Redesigning a minibinder against a Penicillium Ecp2 effector domain

The target is an Ecp2 effector protein domain-containing protein from Penicillium.

Target sequence: MYFKQAFIASVAVLSPAVLGNITCETTDGSPEIADVTDVINYLNGHAGTFEPDIYASSKCRTVANVGSAAVAMCGDEGYSGTDLGKDALDIQNECLNDGRVGGTKHLDNGDRIEVIHS

Starting binder sequence: SREAALALYERFSAEDRALLKINYNFQVSAGFSEDEIAETFRTLAERRFPDVTLSLDDYRDLIRIVQ

Here is the predicted structure of the unmutated complex.
Amino acid sequence: MYFKQAFIASVAVLSPAVLGNITCETTDGSPEIADVTDVINYLNGHAGTFEPDIYASSKCRTVANVGSAAVAMCGDEGYSGTDLGKDALDIQNECLNDGRVGGTKHLDNGDRIEVIHS
Amino acid sequence: SREAALALYERFSAEDRALLKINYNFQVSAGFSEDEIAETFRTLAERRFPDVTLSLDDYRDLIRIVQ
């Protein structure tokens, strides 16, 4: 379960491309904002918990995609759709550039959430 | 004040104004309070415009403009 108070408590040592716990990776190949918005809203409406793919070598699982946009969860823990949607929204808020969004949110437990091209 | 909120709103690009609306819609749907939404707007505004020093009440007024 993802607790709201956690999103204000994490401070990571940052490079210039990382602001707070988010690293922006937006390029011309990144997904379009309309598709990222659609996947965020899909995740927010999803009941239940997305479970990790702990046996994949990457430990990453694509949990949803719409058009050019995909959201992946990477690591050991499961997350609700609303929590994943909020994480993707945080990435969008930080990393939106010229109609495209790409980035990674690093969680306190070492897991990460990615907004990538589908 | 509403005047300050409107002035800030007009500083945002069209792309960022759409982003304010996306954030509002998501957070209402997810059950966030008005103050939580206002805090999100403050964070976004300060990221875009480091010189902005508006109050939380101004950001509550910004919600009224966005919604």

All structures and binding effects described here are inferred by computation, not observed in experiments.

1. In the starting design, binder Glu15 (second helix) rests on target Leu96 and hydrogen-bonds to the Gly99 backbone. Binder Phe32 (a loop) touches target Lys86, while binder Thr40 (third helix) has no lasting partner. Could E15N/F32E/T40L boost binding? Result: No, predicted binding falls. The binder shifts, Asn15 meets target Ile33 instead, and neither Glu32 nor Leu40 holds the target. Despite a few new contacts, binder Ser29 and Arg48 lose their hydrogen bonds. Giving up nonpolar contact at Leu96 and Lys86 may contribute, but no replacement can be singled out.

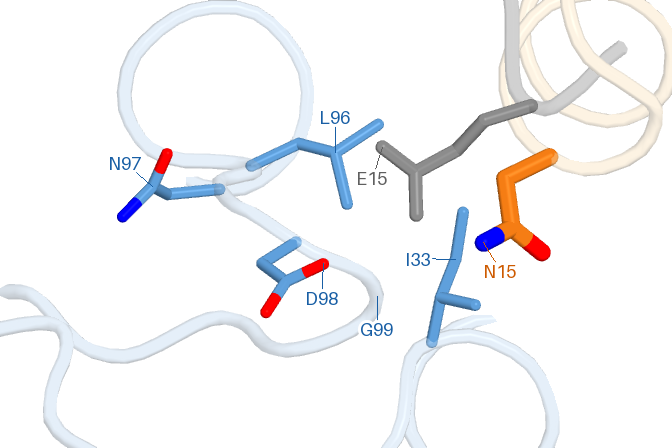
E15N near target Ile33, Leu96 and Gly99, with the old side chain gray, the new one orange and target residues blue. Each close-up shows one of several predicted models, with close polar atoms joined by dashes; the text follows the consensus of the predictions, so the two can differ.

2. On the binder's second helix, Asn23 touches target Leu89 and hydrogen-bonds to Asn93, and Phe26 nestles among target Ile40, Asn44, Gly85, Lys86 and Leu89. Binder Phe32 also leans on Lys86. Does the binder attach better after N23L/F26S/F32K? Result: No, it is predicted to attach far less well, with no reliable placement on the target. Leucine cannot make the side-chain hydrogen bond, serine cannot fill the ring's space, and lysine could repel Lys86. Any of these might be responsible.

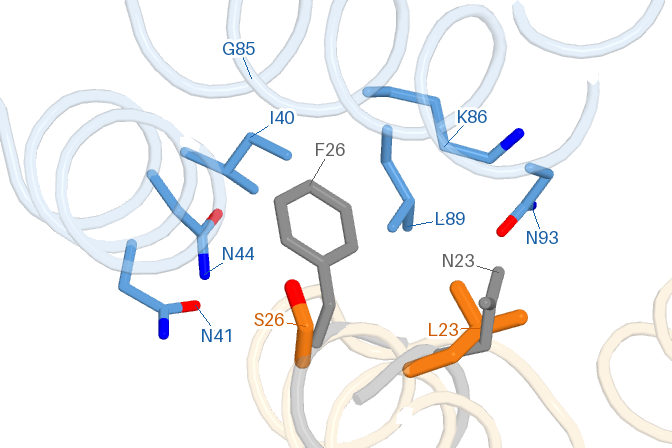
F26S and N23L overlaid on the earlier pose, near target Ile40, Asn44, Leu89 and Asn93.

3. Binder Leu19 lies against target Gln92 and Leu96, and binder Ile22 against target Thr37, both from the second helix. On the third, Arg48 hydrogen-bonds to the backbone of target Asn93. Is binding lower or higher after L19A/I22E/R48E? Result: Much lower in the prediction, which finds no convincing complex. The variant trims nonpolar surface, adds acidic groups and removes a hydrogen-bond donor all at once, so their effects cannot be separated here.

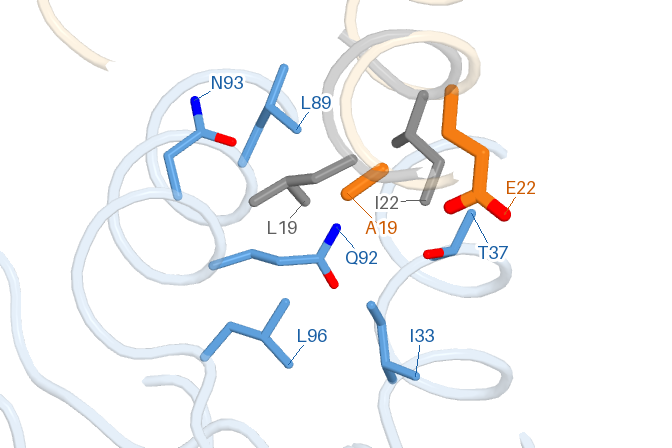
L19A and I22E overlaid on the earlier pose, near target Thr37, Gln92 and Leu96.

4. F26Y adds a hydroxyl to the binder ring that sits between target Ile40, Asn44, Gly85, Lys86 and Leu89. Does this variant bind less or more avidly than the current lead, still the starting design? Result: Far less avidly, according to the model. Tyr26 keeps the other neighbours but loses Gly85. Binder Ile22 gains contact with target Ile33, and binder Glu15 comes close to the like-charged target Asp98. The snug space over Gly85 probably has no room for a hydroxyl.

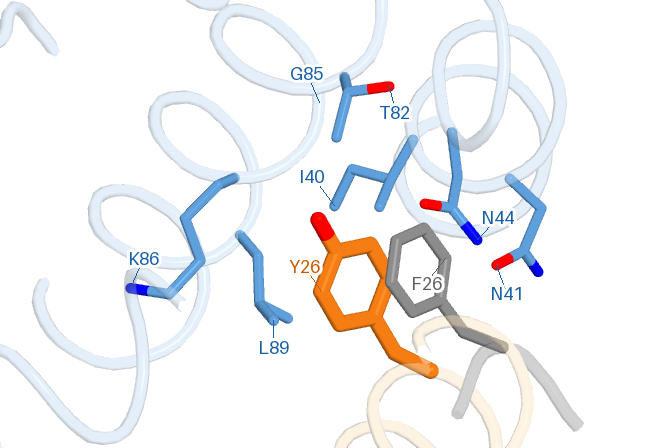
F26Y among target Ile40, Asn44, Gly85, Lys86 and Leu89.

5. R48E, by itself, reverses the charge of the binder residue that bonds to the backbone of target Asn93. How does it affect recognition? Result: Predicted recognition suffers badly, and no dependable binding arrangement emerges. Glutamate cannot donate a hydrogen bond to a backbone carbonyl, and target Glu94 nearby may repel it. This replacement alone could have accounted for the outcome of variant 3.

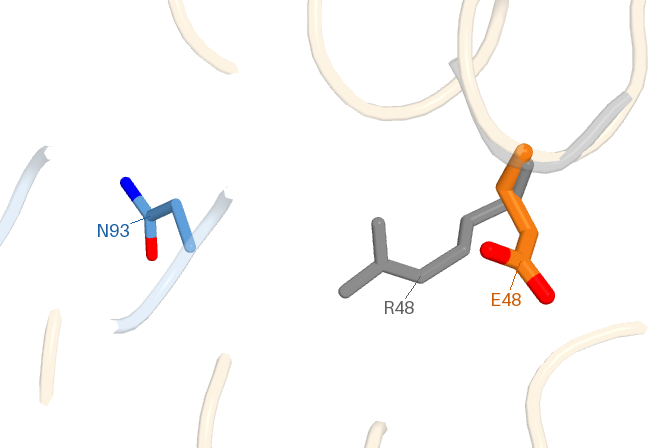
R48E overlaid on the earlier pose, beside target Asn93.

6. Binder Leu44, on the third helix, only grazes target Asn93. Could L44I strengthen binding? Result: Yes, it is predicted to, and this variant becomes the current lead. Ile44 makes fuller contact with Asn93. Isoleucine is the same size as leucine but branches closer to the backbone, which probably puts its bulk where Asn93 can meet it.

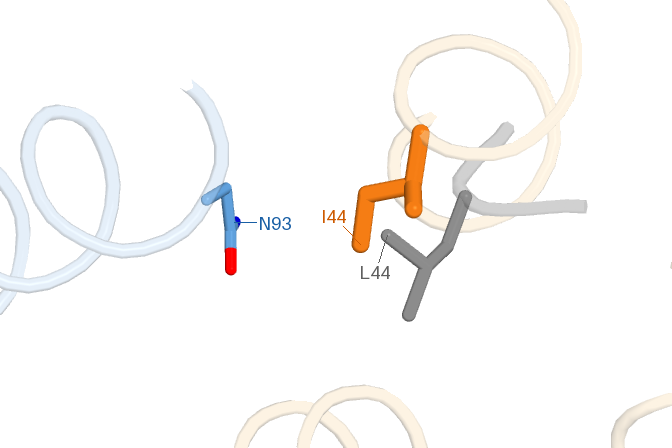
L44I beside target Asn93.

7. Binder Glu39, also on the third helix, has no persistent contact with the target. Does the binder attach better after E39I? Result: No, the modelled attachment is far weaker. The binder moves, and Ile39 touches target Phe7, outside the main site. A new greasy patch may encourage a poorer arrangement, though the contacts alone do not explain so large a loss.

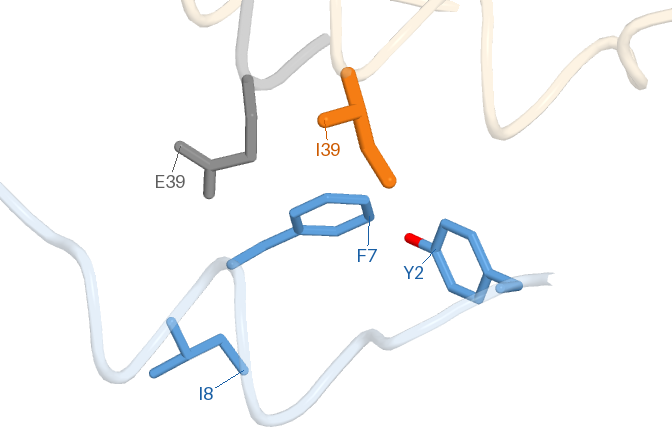
E39I with target Tyr2, Phe7 and Ile8.

8. Binder Phe32 reaches from its loop to target Lys86. Is binding lower or higher after F32Y? Result: Lower, as computed. Tyr32 still lies against Lys86, and binder Arg47 even adds contact with target Glu94. The hydroxyl gains no hydrogen bond to the target, but the contacts offer no clear cause for the decline.

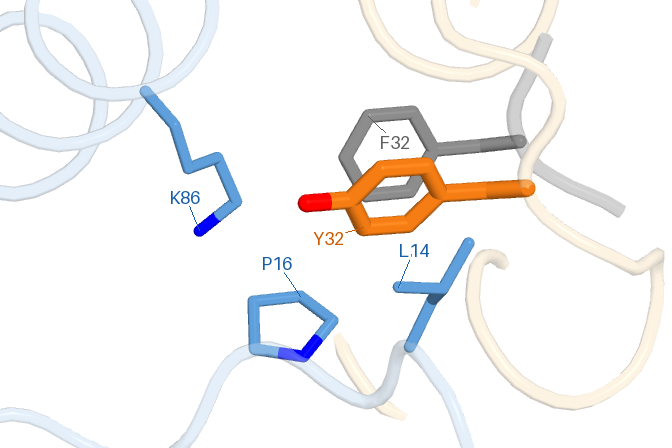
F32Y with target Leu14, Pro16 and Lys86.

9. R48Y puts an aromatic ring where the binder's arginine bonds to the backbone of target Asn93. Does this variant bind less or more avidly than the current lead? Result: It is expected to bind far less avidly, and its position on the target is uncertain. Tyrosine adds no negative charge, so repulsion cannot be the whole story at position 48. A stiff ring probably cannot present a donor the way flexible arginine does.

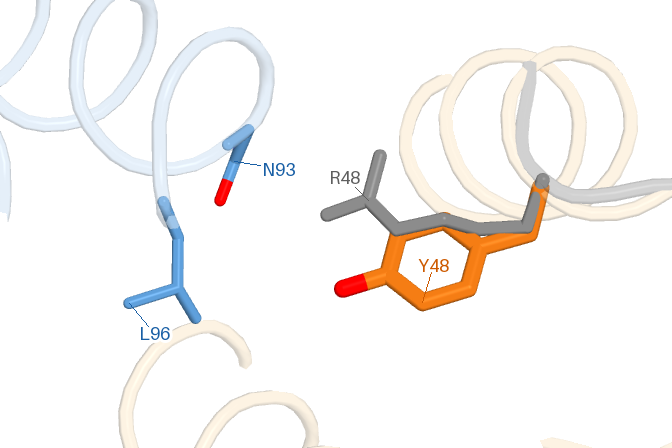
R48Y overlaid on the earlier pose, near target Asn93 and Leu96.

10. R48Q offers that same target Asn93 backbone a flexible, neutral amide in place of the binder's arginine. What happens to recognition? Result: It suffers greatly in the prediction, which gives no trustworthy docking. Glutamine can donate hydrogen bonds, so that ability is apparently not enough. Arginine's reach, its positive charge or both seem to matter.

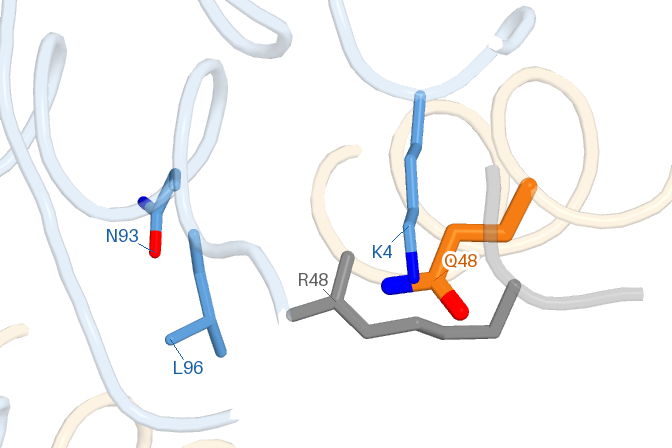
R48Q with target Lys4, Asn93 and Leu96.

11. Binder Gln27, on the second helix, touches target Lys86. Could Q27Y boost binding? Result: Yes, predicted binding rises, and the new current lead carries Q27Y/L44I. Tyr27 settles against target Leu89, and binder Glu15 gains a hydrogen bond to the backbone of target Asp98. The broad ring probably covers Leu89's nonpolar surface in a way glutamine does not.

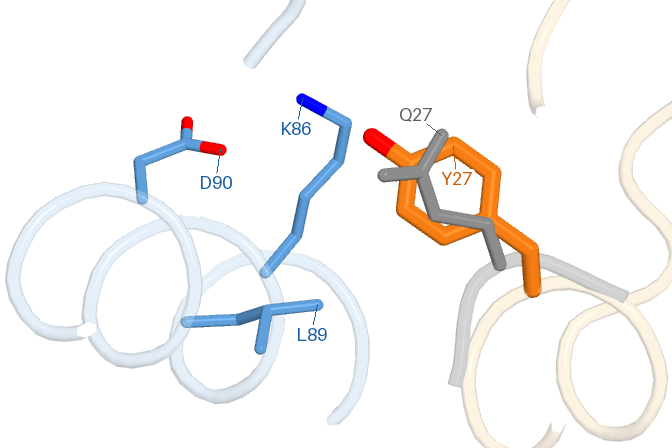
Q27Y near target Lys86, Leu89 and Asp90.

12. In the current lead, binder Leu19 fits against target Gln92, Asn93 and Leu96. Does the binder attach better after L19E? Result: No, it is predicted to attach much less well and finds no well-defined seat. Although some neighbours are polar, none is positively charged. Burying a carboxylate among them would likely cost hydration and give little in return.

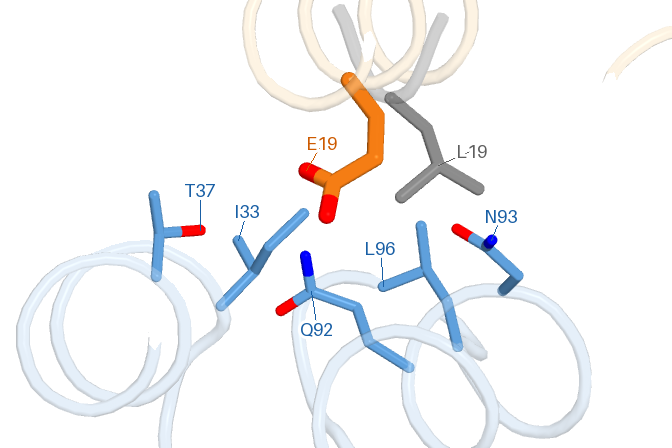
L19E overlaid on the earlier pose, near target Gln92, Asn93 and Leu96.

13. Binder Glu15 now touches target Leu96 and Asp98 and hydrogen-bonds to the backbones of Asp98 and Gly99. On the binder's third helix, Thr40 just brushes target Asn93 and Thr43 has no regular partner. Is binding lower or higher after E15I/T40N/T43S? Result: Higher, by prediction, and all three replacements join the current lead. Ile15 gives up the hydrogen bonds and spans target Ile33 and Leu96, while Asn40 and Ser43 remain marginal to the interface. Binder Tyr27 adds contact with target Lys86, and binder Leu19 loses Asn93 and Leu96. Trading an acid near Asp98 for nonpolar contact is a plausible cause, but no variant isolates it.

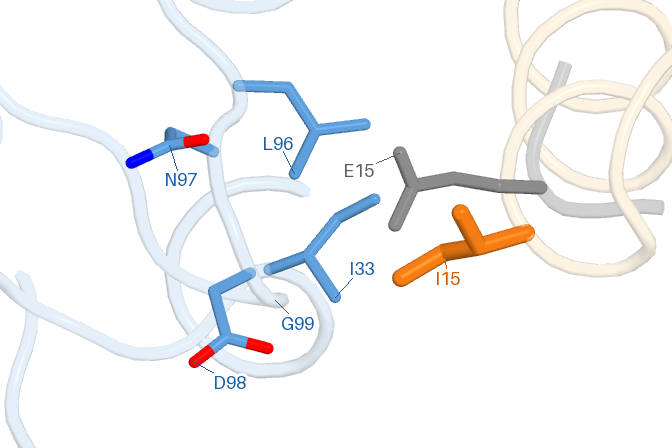
E15I near target Ile33, Leu96, Asp98 and Gly99.

14. Binder Tyr27 now lies across both target Lys86 and Leu89. Does the Y27M variant bind less or more avidly than the current lead? Result: Less avidly, the model suggests. Met27 touches only Lys86, as the original glutamine did. Being nonpolar is apparently insufficient here, and the ring's breadth is probably what reaches Leu89.

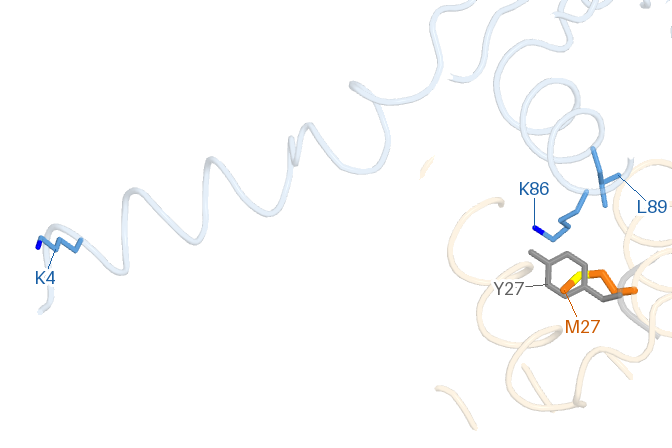
Y27M with target Lys4, Lys86 and Leu89.

15. Binder Arg48 still bonds to the backbone of target Asn93, in a lead that has changed at several other positions since variant 10. How does R48Q affect recognition in this setting? Result: Computed recognition again drops sharply, without a credible bound arrangement. The gains elsewhere do not appear to make the arginine dispensable.

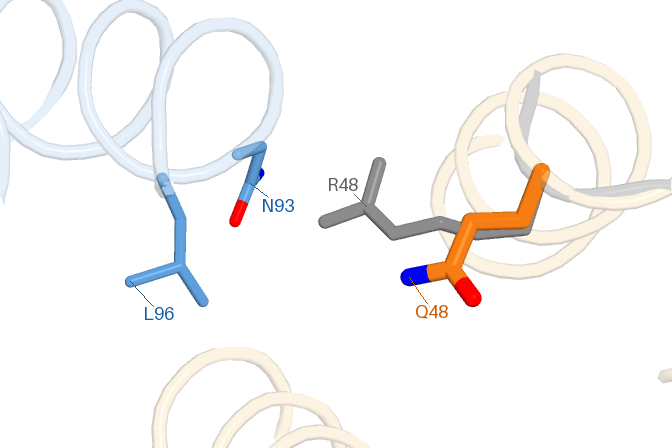
R48Q overlaid on the earlier pose, near target Asn93 and Leu96.

16. Binder Ile44 presses against target Asn93, and valine has the same branching with one carbon fewer. Could I44V boost binding? Result: No, it is predicted to reduce binding. Val44 still touches Asn93, so no lost partner explains the result. Taken with the leucine comparison, this suggests that both isoleucine's shape and its size contribute to the fit.

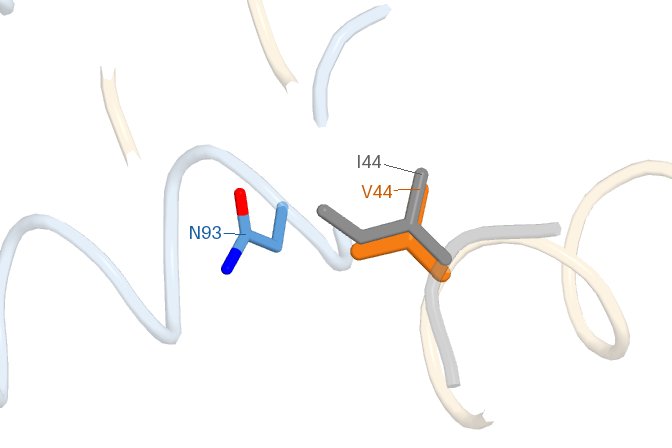
I44V beside target Asn93.

17. Binder Ala30, on the second helix, makes only glancing contact with target Asn44 and Thr82. Does the binder attach better after A30L? Result: No, its predicted attachment weakens. Leu30 does engage Thr82, but binder Ile15 loses target Ile33 and binder Phe32 loses target Lys86. The larger side chain may nudge the helix, costing more elsewhere than it gains locally.

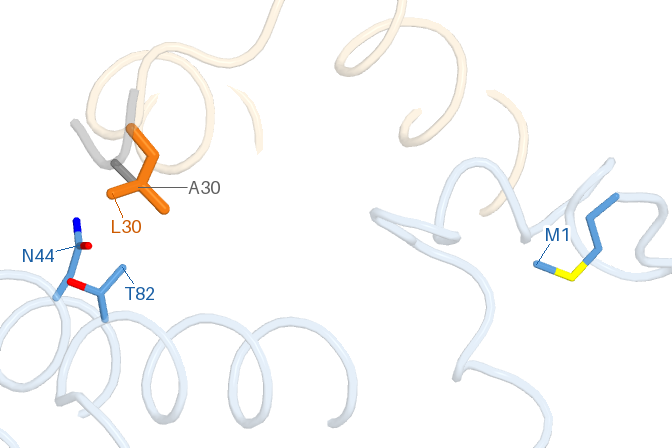
A30L with target Met1, Asn44 and Thr82.

18. Binder Ile15 bridges target Ile33 and Leu96. Is binding lower or higher after I15F? Result: Far lower in the model. Phe15 keeps Ile33 but loses Leu96, and binder Phe32 parts from target Lys86. The ring is probably too bulky to sit between the two aliphatic side chains. The earlier variant with Asn15 also lost Leu96, which hints that this contact matters.

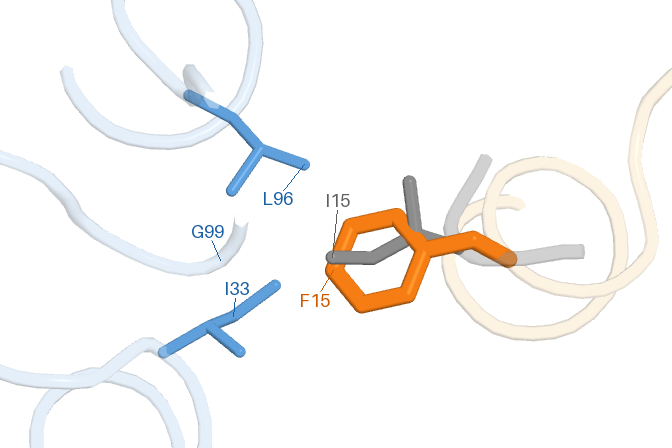
I15F near target Ile33, Leu96 and Gly99.

The best design overall is variant 13, which carries E15I/Q27Y/T40N/T43S/L44I. It is predicted to bind far better than the starting design, and its modelled interface is well defined.

Final binder sequence: SREAALALYERFSAIDRALLKINYNFYVSAGFSEDEIAENFRSIAERRFPDVTLSLDDYRDLIRIVQ

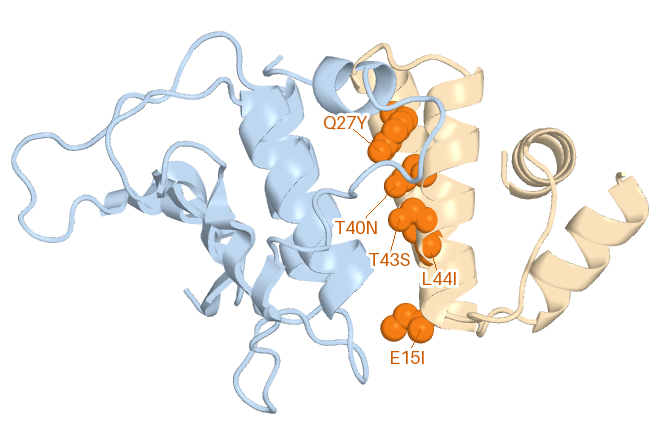
The whole final complex, with the target pale blue, the binder pale orange and side chains that differ from the start as orange spheres.

So what does this target want? The predictions favor a binder helix that lays well-fitted, mostly nonpolar side chains along the target's helical face. Phe26 fills the space around target Ile40, Gly85 and Leu89, with Tyr27 covering Lys86 and Leu89 and the loop's Phe32 also resting on Lys86. Further along, binder Ile15 joins target Ile33 and Leu96, binder Leu19 meets target Gln92, and binder Ile22 meets target Thr37. Binder Asn23 and Ser29 hydrogen-bond to target Asn93 and Asn44 respectively, although neither they nor Ile22 are tested alone.

On the binder's third helix, the predictions favor isoleucine at 44, against target Asn93, and strongly favor arginine at 48, bonded to that residue's backbone. Binder Arg47, never replaced, forms a salt bridge with target Glu94 and touches target Leu19.

The predictions argue against any of the tested substitutes for Arg48, an acid at binder position 19, a hydroxyl on the rings at 26 or 32, extra bulk at 15 or 30, and isoleucine at 39. Throughout, they favor a close fit over simply larger or greasier side chains.